Minibinder variants against Accessory regulator V

The target is Accessory regulator V from Mammaliicoccus: MAEGFNESIQEMVNYENKLTSLKNEKRLSLVDFIILEEIYRSEEITIREILNGKLTELYSRPSNIGTNLAKLYRKGLLKKYRSESDERKVYYYMEDKQKENYVEMVKDI

Starting binder: NDFPEPSEEQARRIYRVAARHFREARRRNPGASPQALSDAAYLEIMELGELESELDYFLILVFNAIMANGGGLDQAEILRRARRAMQ

Predicted starting complex, target first:
Amino acid sequence: MAEGFNESIQEMVNYENKLTSLKNEKRLSLVDFIILEEIYRSEEITIREILNGKLTELYSRPSNIGTNLAKLYRKGLLKKYRSESDERKVYYYMEDKQKENYVEMVKDI
Amino acid sequence: NDFPEPSEEQARRIYRVAARHFREARRRNPGASPQALSDAAYLEIMELGELESELDYFLILVFNAIMANGGGLDQAEILRRARRAMQ
Repeated sequence: MAEGFNESIQEMVNYENKLTSLKNEKRLSLVDFIILEEIYRSEEITIREILNGKLTELYSRPSNIGTNLAKLYRKGLLKKYRSESDERKVYYYMEDKQKENYVEMVKDI
Repeated sequence: NDFPEPSEEQARRIYRVAARHFREARRRNPGASPQALSDAAYLEIMELGELESELDYFLILVFNAIMANGGGLDQAEILRRARRAMQ
């Protein structure tokens, strides 16, 4: 006797609805939010470190997130700079106001 | 997508950067697949910021073209494939 919808499948439906709402309202994907969270949690971070974090749970190889990063930078949600060190790597970070805006954005999820 | 199509000069520059890093990755790992070499080259280019972020989409198409070409690096063929994929 099955009266209710399977709880795990219902959770996936609810999750999908949240993602659709975020895409429509913020024009941001799940991958975008994972990138923002990785940057928020870090003082500064490289693309290699972003790809080696939570995204490894979604992808078995490096994903092409350069367009995501470019979009997020253009929207003013993150900043970047080139280190003057011997490695000259590009680092991504948030300024204090961007961190505040991020916290407020994800609070409503 | 909002990323502009590169000029012919930009496309050649993107190709040269991609091919250089692909060849270097292959030198370090001669037996690696074209996909593994492309992934390593892509990560190096992105980590070092050698190309403007706006060019990343076309860079991805260039590496896809290299992989579809079995790791072959003929510039004309690679850029033809990448431009077709952008259409």

All structures and effects described here are computed predictions, not measurements, and real binding may differ.

Trial 1. D56F+M67D changed binder D56, which lay against target G66 and hydrogen-bonded to the T67 backbone, and binder M67, which had no consistent contact. Introducing the pair was predicted to lower binding. No reliable complex emerged. The ring may have been too bulky, but either mutation could have been responsible.

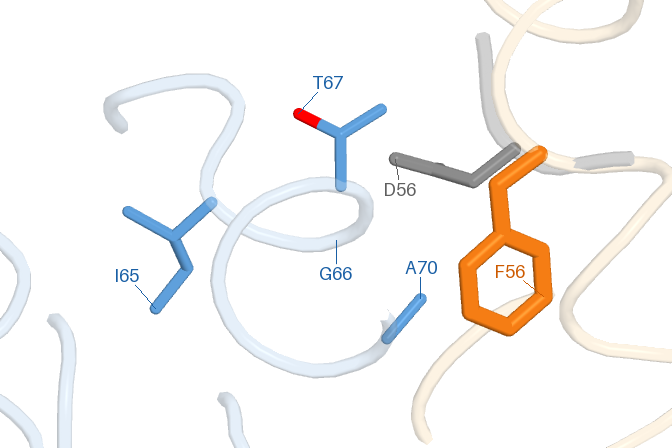
D56F near target G66, T67 and A70, with the old side chain gray, the new one orange and target residues blue. Only one of the repeated predictions is pictured each time, with dashes for its possible hydrogen bonds; a bond that most other predictions lack is treated as absent in the text.

Trial 2. E47Y+I60L replaced binder E47, which salt-bridged target R48 and K89 and shared a backbone hydrogen bond with V90, and binder I60, which touched target N64. With both installed, the design was expected to be an inferior binder. Its placement was uncertain, plausibly because tyrosine could not supply the negative charge those basic residues favor.

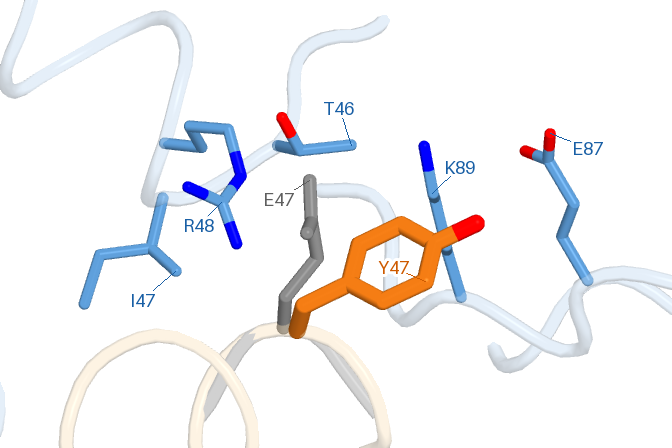
E47Y laid onto the earlier design's pose, near target R48 and K89.

Trial 3. Q35E+E47D made binder Q35, which rested on target R61, acidic and shortened the acid bridging target R48 and K89. The computed verdict was destabilizing for binding, with no dependable arrangement of the chains. Aspartate may have lacked the reach, although Q35E was not tested separately.

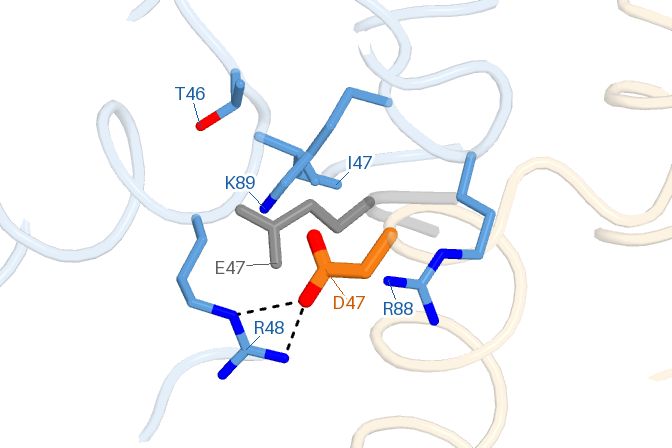
E47D near target I47, R48 and K89.

Trial 4. L43F enlarged a leucine on binder helix 2 that sat against target L51 and P62. All told, the variant was predicted to bind more weakly. It could not be placed confidently, suggesting that shape mattered as well as hydrophobicity at this patch.

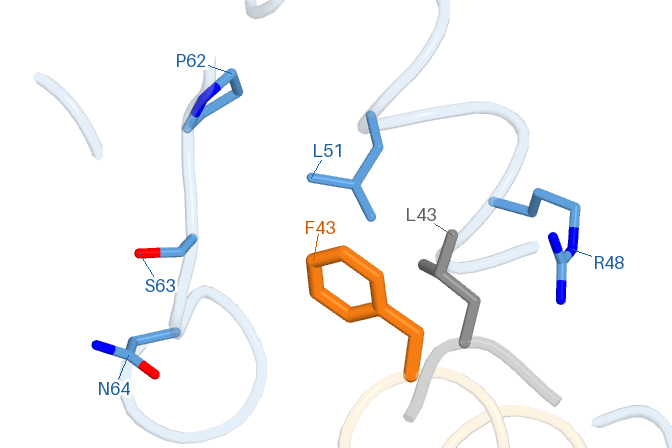
L43F near target R48, L51 and P62.

Trial 5. D39W replaced the binder aspartate that salt-bridged target R61 and touched P62. Here, modelled binding got worse, and the starting design remained the current lead. No clear binding mode appeared. Losing the charge pair and adding a large ring were both plausible causes.

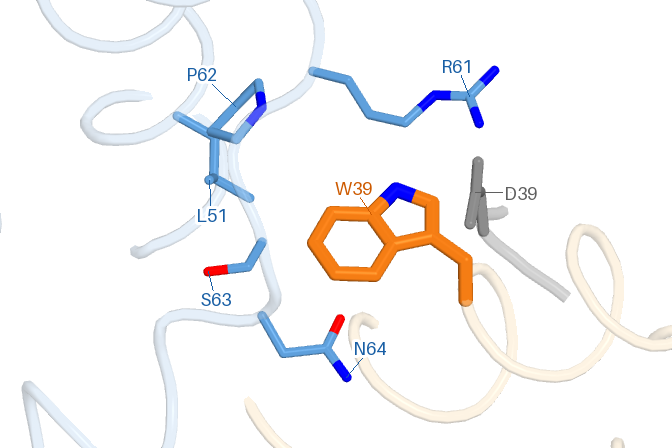
D39W near target R61, P62 and S63.

Trial 6. L48W+I60H changed binder L48, whose backbone hydrogen-bonded to target R82, and binder I60, beside target N64. Introducing them was predicted to leave binding about the same, and neither was kept. Both contacts survived, and the tryptophan spread over target E87, R88 and K89. Losses elsewhere, including the salt bridge from binder E47 to target K89, may have offset the added surface.

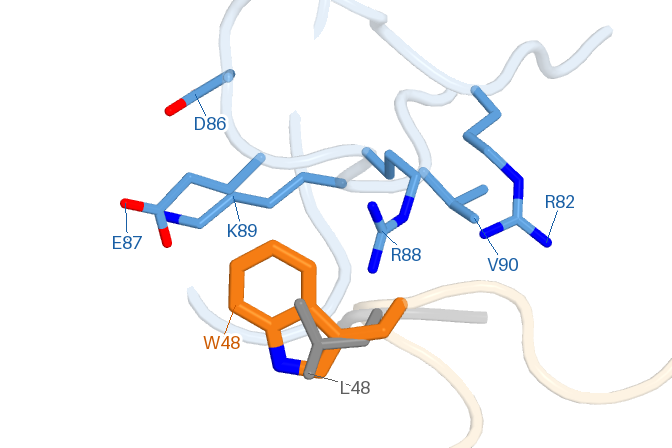
L48W near target R82, E87, R88 and K89.

Trial 7. Y42F+D56I removed polar groups from two binder residues. Y42 had touched target N64 and hydrogen-bonded to the G66 backbone, while binder D56 had met target G66 and the T67 backbone. With these installed, the design was predicted to be a far superior binder and became the current lead. The phenylalanine settled against target P62, S63 and G66, and the isoleucine against A70. Nonpolar packing probably served better than polar groups that must shed water to bind, though the credit could not be divided.

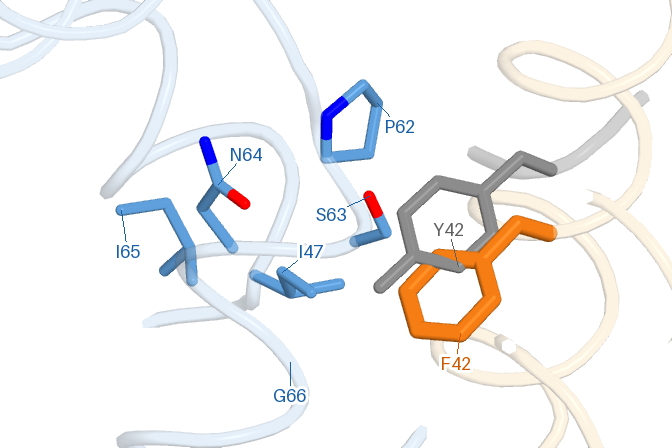
Y42F near target P62, S63, N64 and G66.

Trial 8. E47G+E54Q removed the binder side chain paired with target R48 and K89 and neutralized binder E54, which only grazed target R74. The computed verdict was strongly destabilizing for binding. No trustworthy complex resulted. Lost salt bridges and glycine's tendency to loosen a helix were the likeliest causes, though E54Q may have contributed.

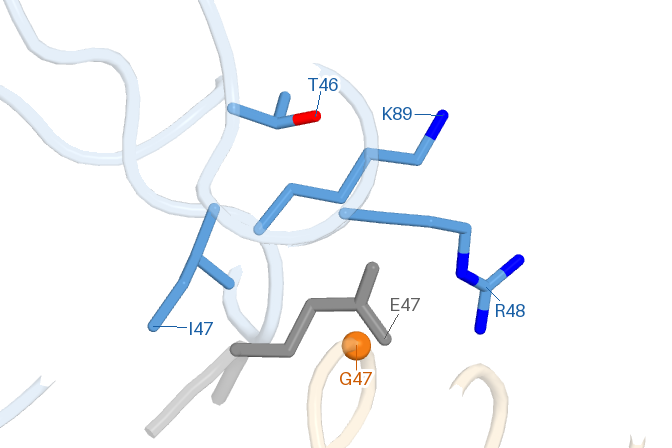
E47G near target I47, R48 and K89.

Trial 9. F42S+S53Q replaced the binder ring lying on target P62, S63 and G66 and lengthened binder S53, which touched target A70. Overall, the variant was expected to bind more weakly than the current lead. The glutamine kept target A70, reached Y73 and hydrogen-bonded to K80, but binder S42 made no lasting contact. Losing the ring apparently outweighed those gains.

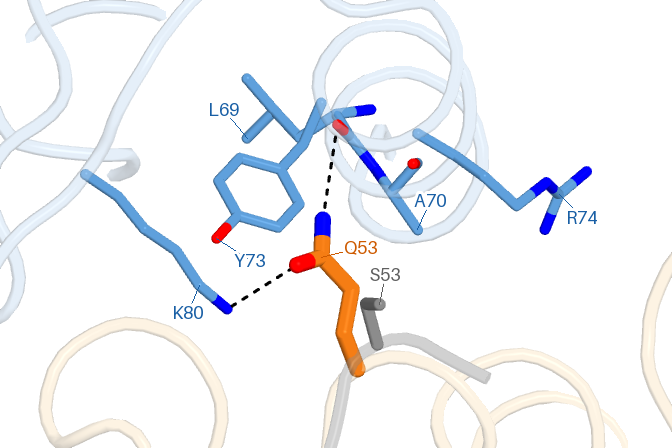
S53Q near target A70, Y73 and K80.

Trial 10. P4W+L48D changed binder P4, a loop residue that brushed target R74, and binder L48, whose backbone bonded to target R82. For this pair, predicted binding got far worse. The tryptophan found no steady partner, and although the aspartate kept its backbone bond, neighboring binder G49 lost its own to target R82. A looser loop or repulsion from target E87 might have been involved.

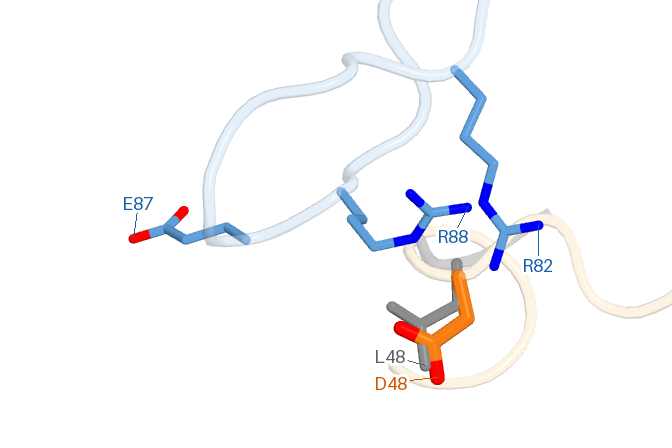
L48D near target R82, E87 and R88.

Trial 11. R12E+I60N reversed a charge on binder helix 1 that had no regular target contact and replaced binder I60, which now rested on target S63. Introducing both was predicted to raise binding, and both were carried into the current lead. The asparagine hydrogen-bonded to target S63, and binder S53 gained contact with target Y73. A polar partner probably suited the serine, although binder E12, still out of contact, could have helped through overall charge.

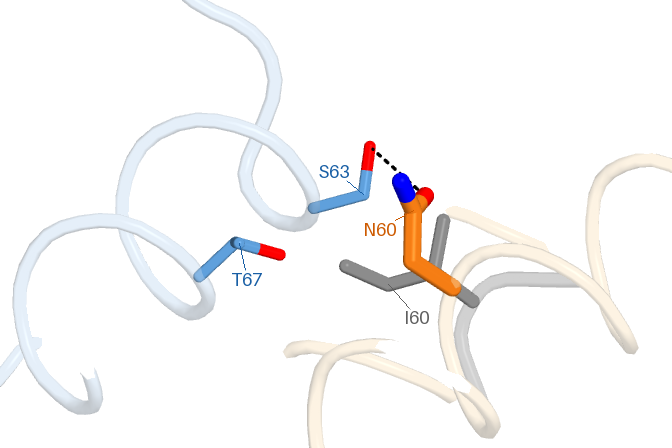
I60N near target S63 and T67.

Trial 12. I56K put a positive charge where binder helix 3 pressed against target A70. With lysine installed, the design was expected to be a far inferior binder. It found no convincing placement, probably because burying a charge against a small nonpolar residue was costly. Nearby target K80 may also have repelled it.

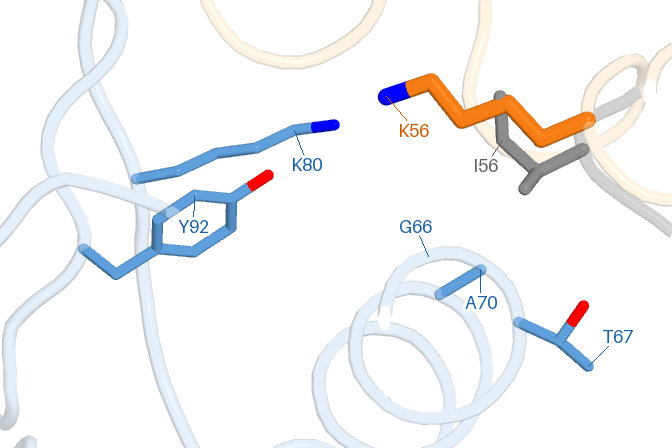
I56K near target G66, A70, K80 and Y92.

Trial 13. L43F was made in the current lead, where the leucine nestled among target I47, R48, L51 and P62. The prediction this time was a large loss of binding. The ring kept the other contacts but lost target P62, as did binder D39 and F42. Its bulk seemed to push helix 2 away from that proline.

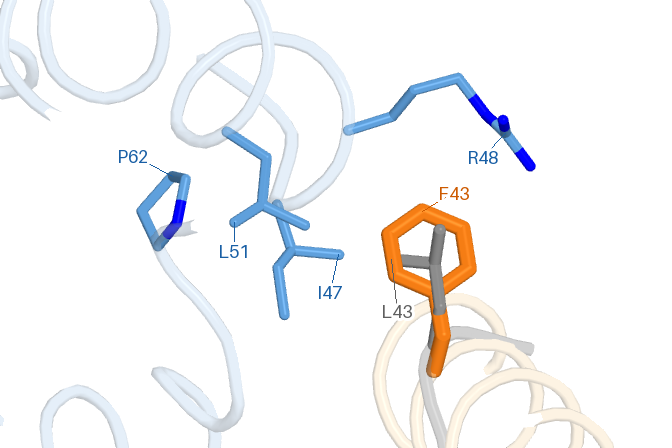
L43F near target I47, R48, L51 and P62.

Trial 14. D39L+N64H replaced the binder acid that engaged target R61 and P62, along with binder N64, which skimmed target R61. All told, the variant bound more weakly in the prediction. Neither new residue held a contact, binder Q35 left target R61, and binder F42 left target P62. Together with trial 5, this suggested that the salt bridge helped anchor this end of the helix.

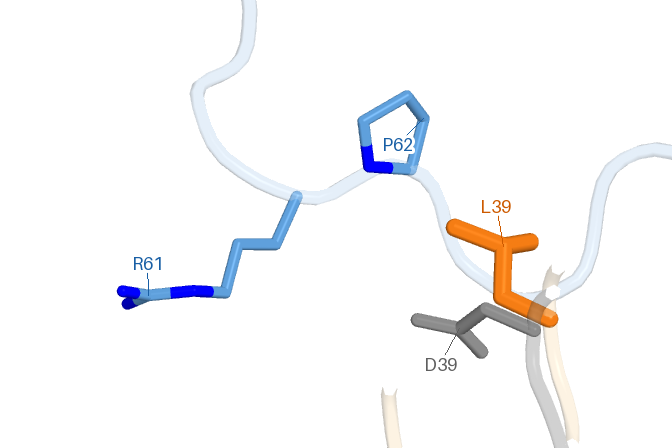
D39L near target R61 and P62.

Trial 15. D2S+L48I changed two binder residues whose backbones hydrogen-bonded to target R74 and R82, respectively. In this case, modelled binding stayed about where it was, and the current lead was retained. Both bonds persisted, presumably because neither needed the original side chain.

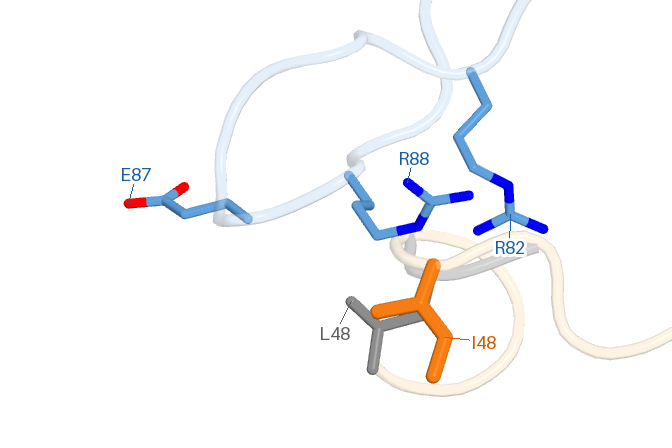
L48I near target R82, E87 and R88.

Trial 16. F42T+L48N exchanged the binder ring on target P62, S63 and G66 and the leucine whose backbone met target R82. Introducing the pair was predicted to lower binding sharply. Threonine still reached target P62 and S63 but not G66, and asparagine kept the backbone bond. Less buried surface and two poorer helix formers may have mattered, since the contacts alone hardly explained so large a drop.

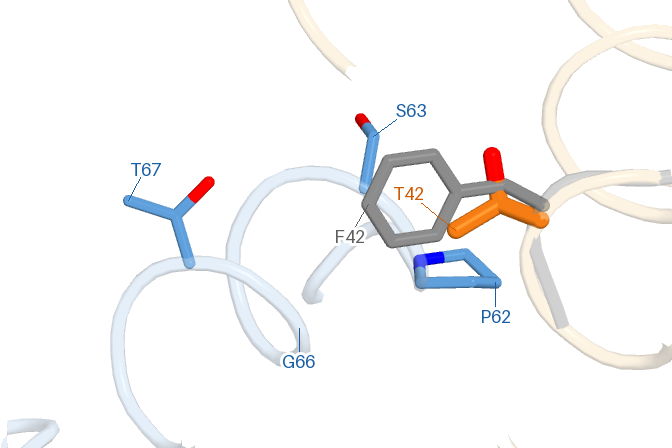
F42T near target P62, S63 and G66.

Trial 17. N60K lengthened the binder residue that hydrogen-bonded to target S63 and gave it a charge. With lysine installed, the design was predicted to be a superior binder and became the current lead. The side chain lay along target S63 and hydrogen-bonded to N64, although binder F42 lost target G66. Lysine's long stem and polar tip apparently offered packing and hydrogen bonding together.

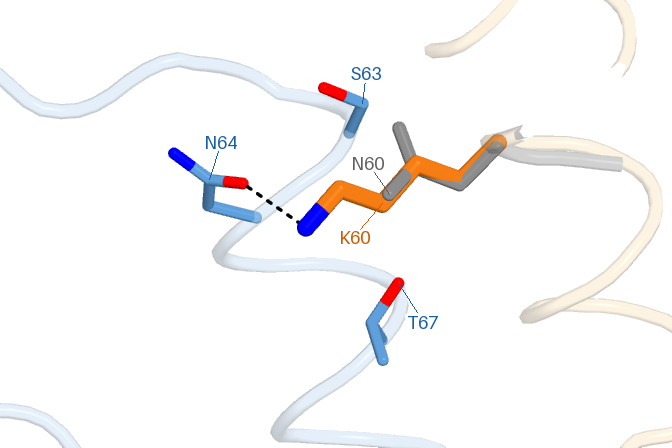
N60K near target S63, N64 and T67.

Trial 18. P4Y+Y57T altered two binder residues with only glancing contacts, to target R74 and T67 respectively. The computed verdict was heavily destabilizing for binding. Neither replacement engaged the target, and binder F3 came away from target T67, A70 and K71, a loss that new contacts by binder F42 did not appear to repay. The proline may have helped position its loop, but neither mutation was isolated.

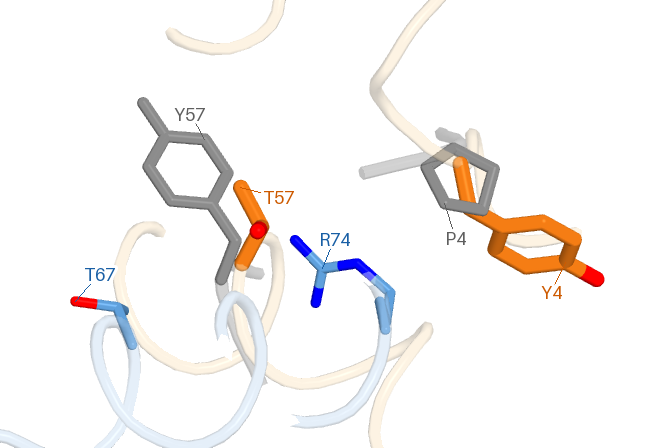
P4Y+Y57T with target T67 and R74.

The best design overall came from trial 17. It carried R12E+Y42F+D56I+I60K relative to the start and was predicted to bind far better, with a confidently modelled interface.

Final binder: NDFPEPSEEQAERIYRVAARHFREARRRNPGASPQALSDAAFLEIMELGELESELIYFLKLVFNAIMANGGGLDQAEILRRARRAMQ

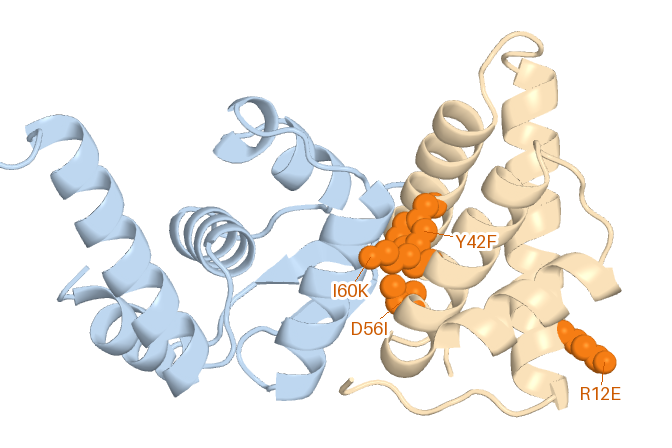
The whole final complex, with the target pale blue, the binder pale orange and side chains that differ from the start as orange spheres.

For this target, the predictions favor a closely fitted nonpolar center. That means phenylalanine at binder position 42 against target P62 and S63, leucine at binder 43 among target I47, R48, L51 and P62, and isoleucine at binder 56 on target A70. Binder F3 and M46 extend this surface but were never varied. Around it, the predictions favor acids at binder 39 and 47, specifically aspartate facing target R61 and glutamate facing target R48, plus a long, polar-tipped lysine at binder 60 reaching target S63 and N64.

Binder positions 2 and 48 bond through the backbone and tolerated some change, although both variants with a small polar residue at 48 fared badly alongside other mutations. The predictions argue against extra bulk at binder 43, positive charge at 56, small polar residues at 42 and removal of either acid. Less certainly, they also favor leaving binder P4 alone.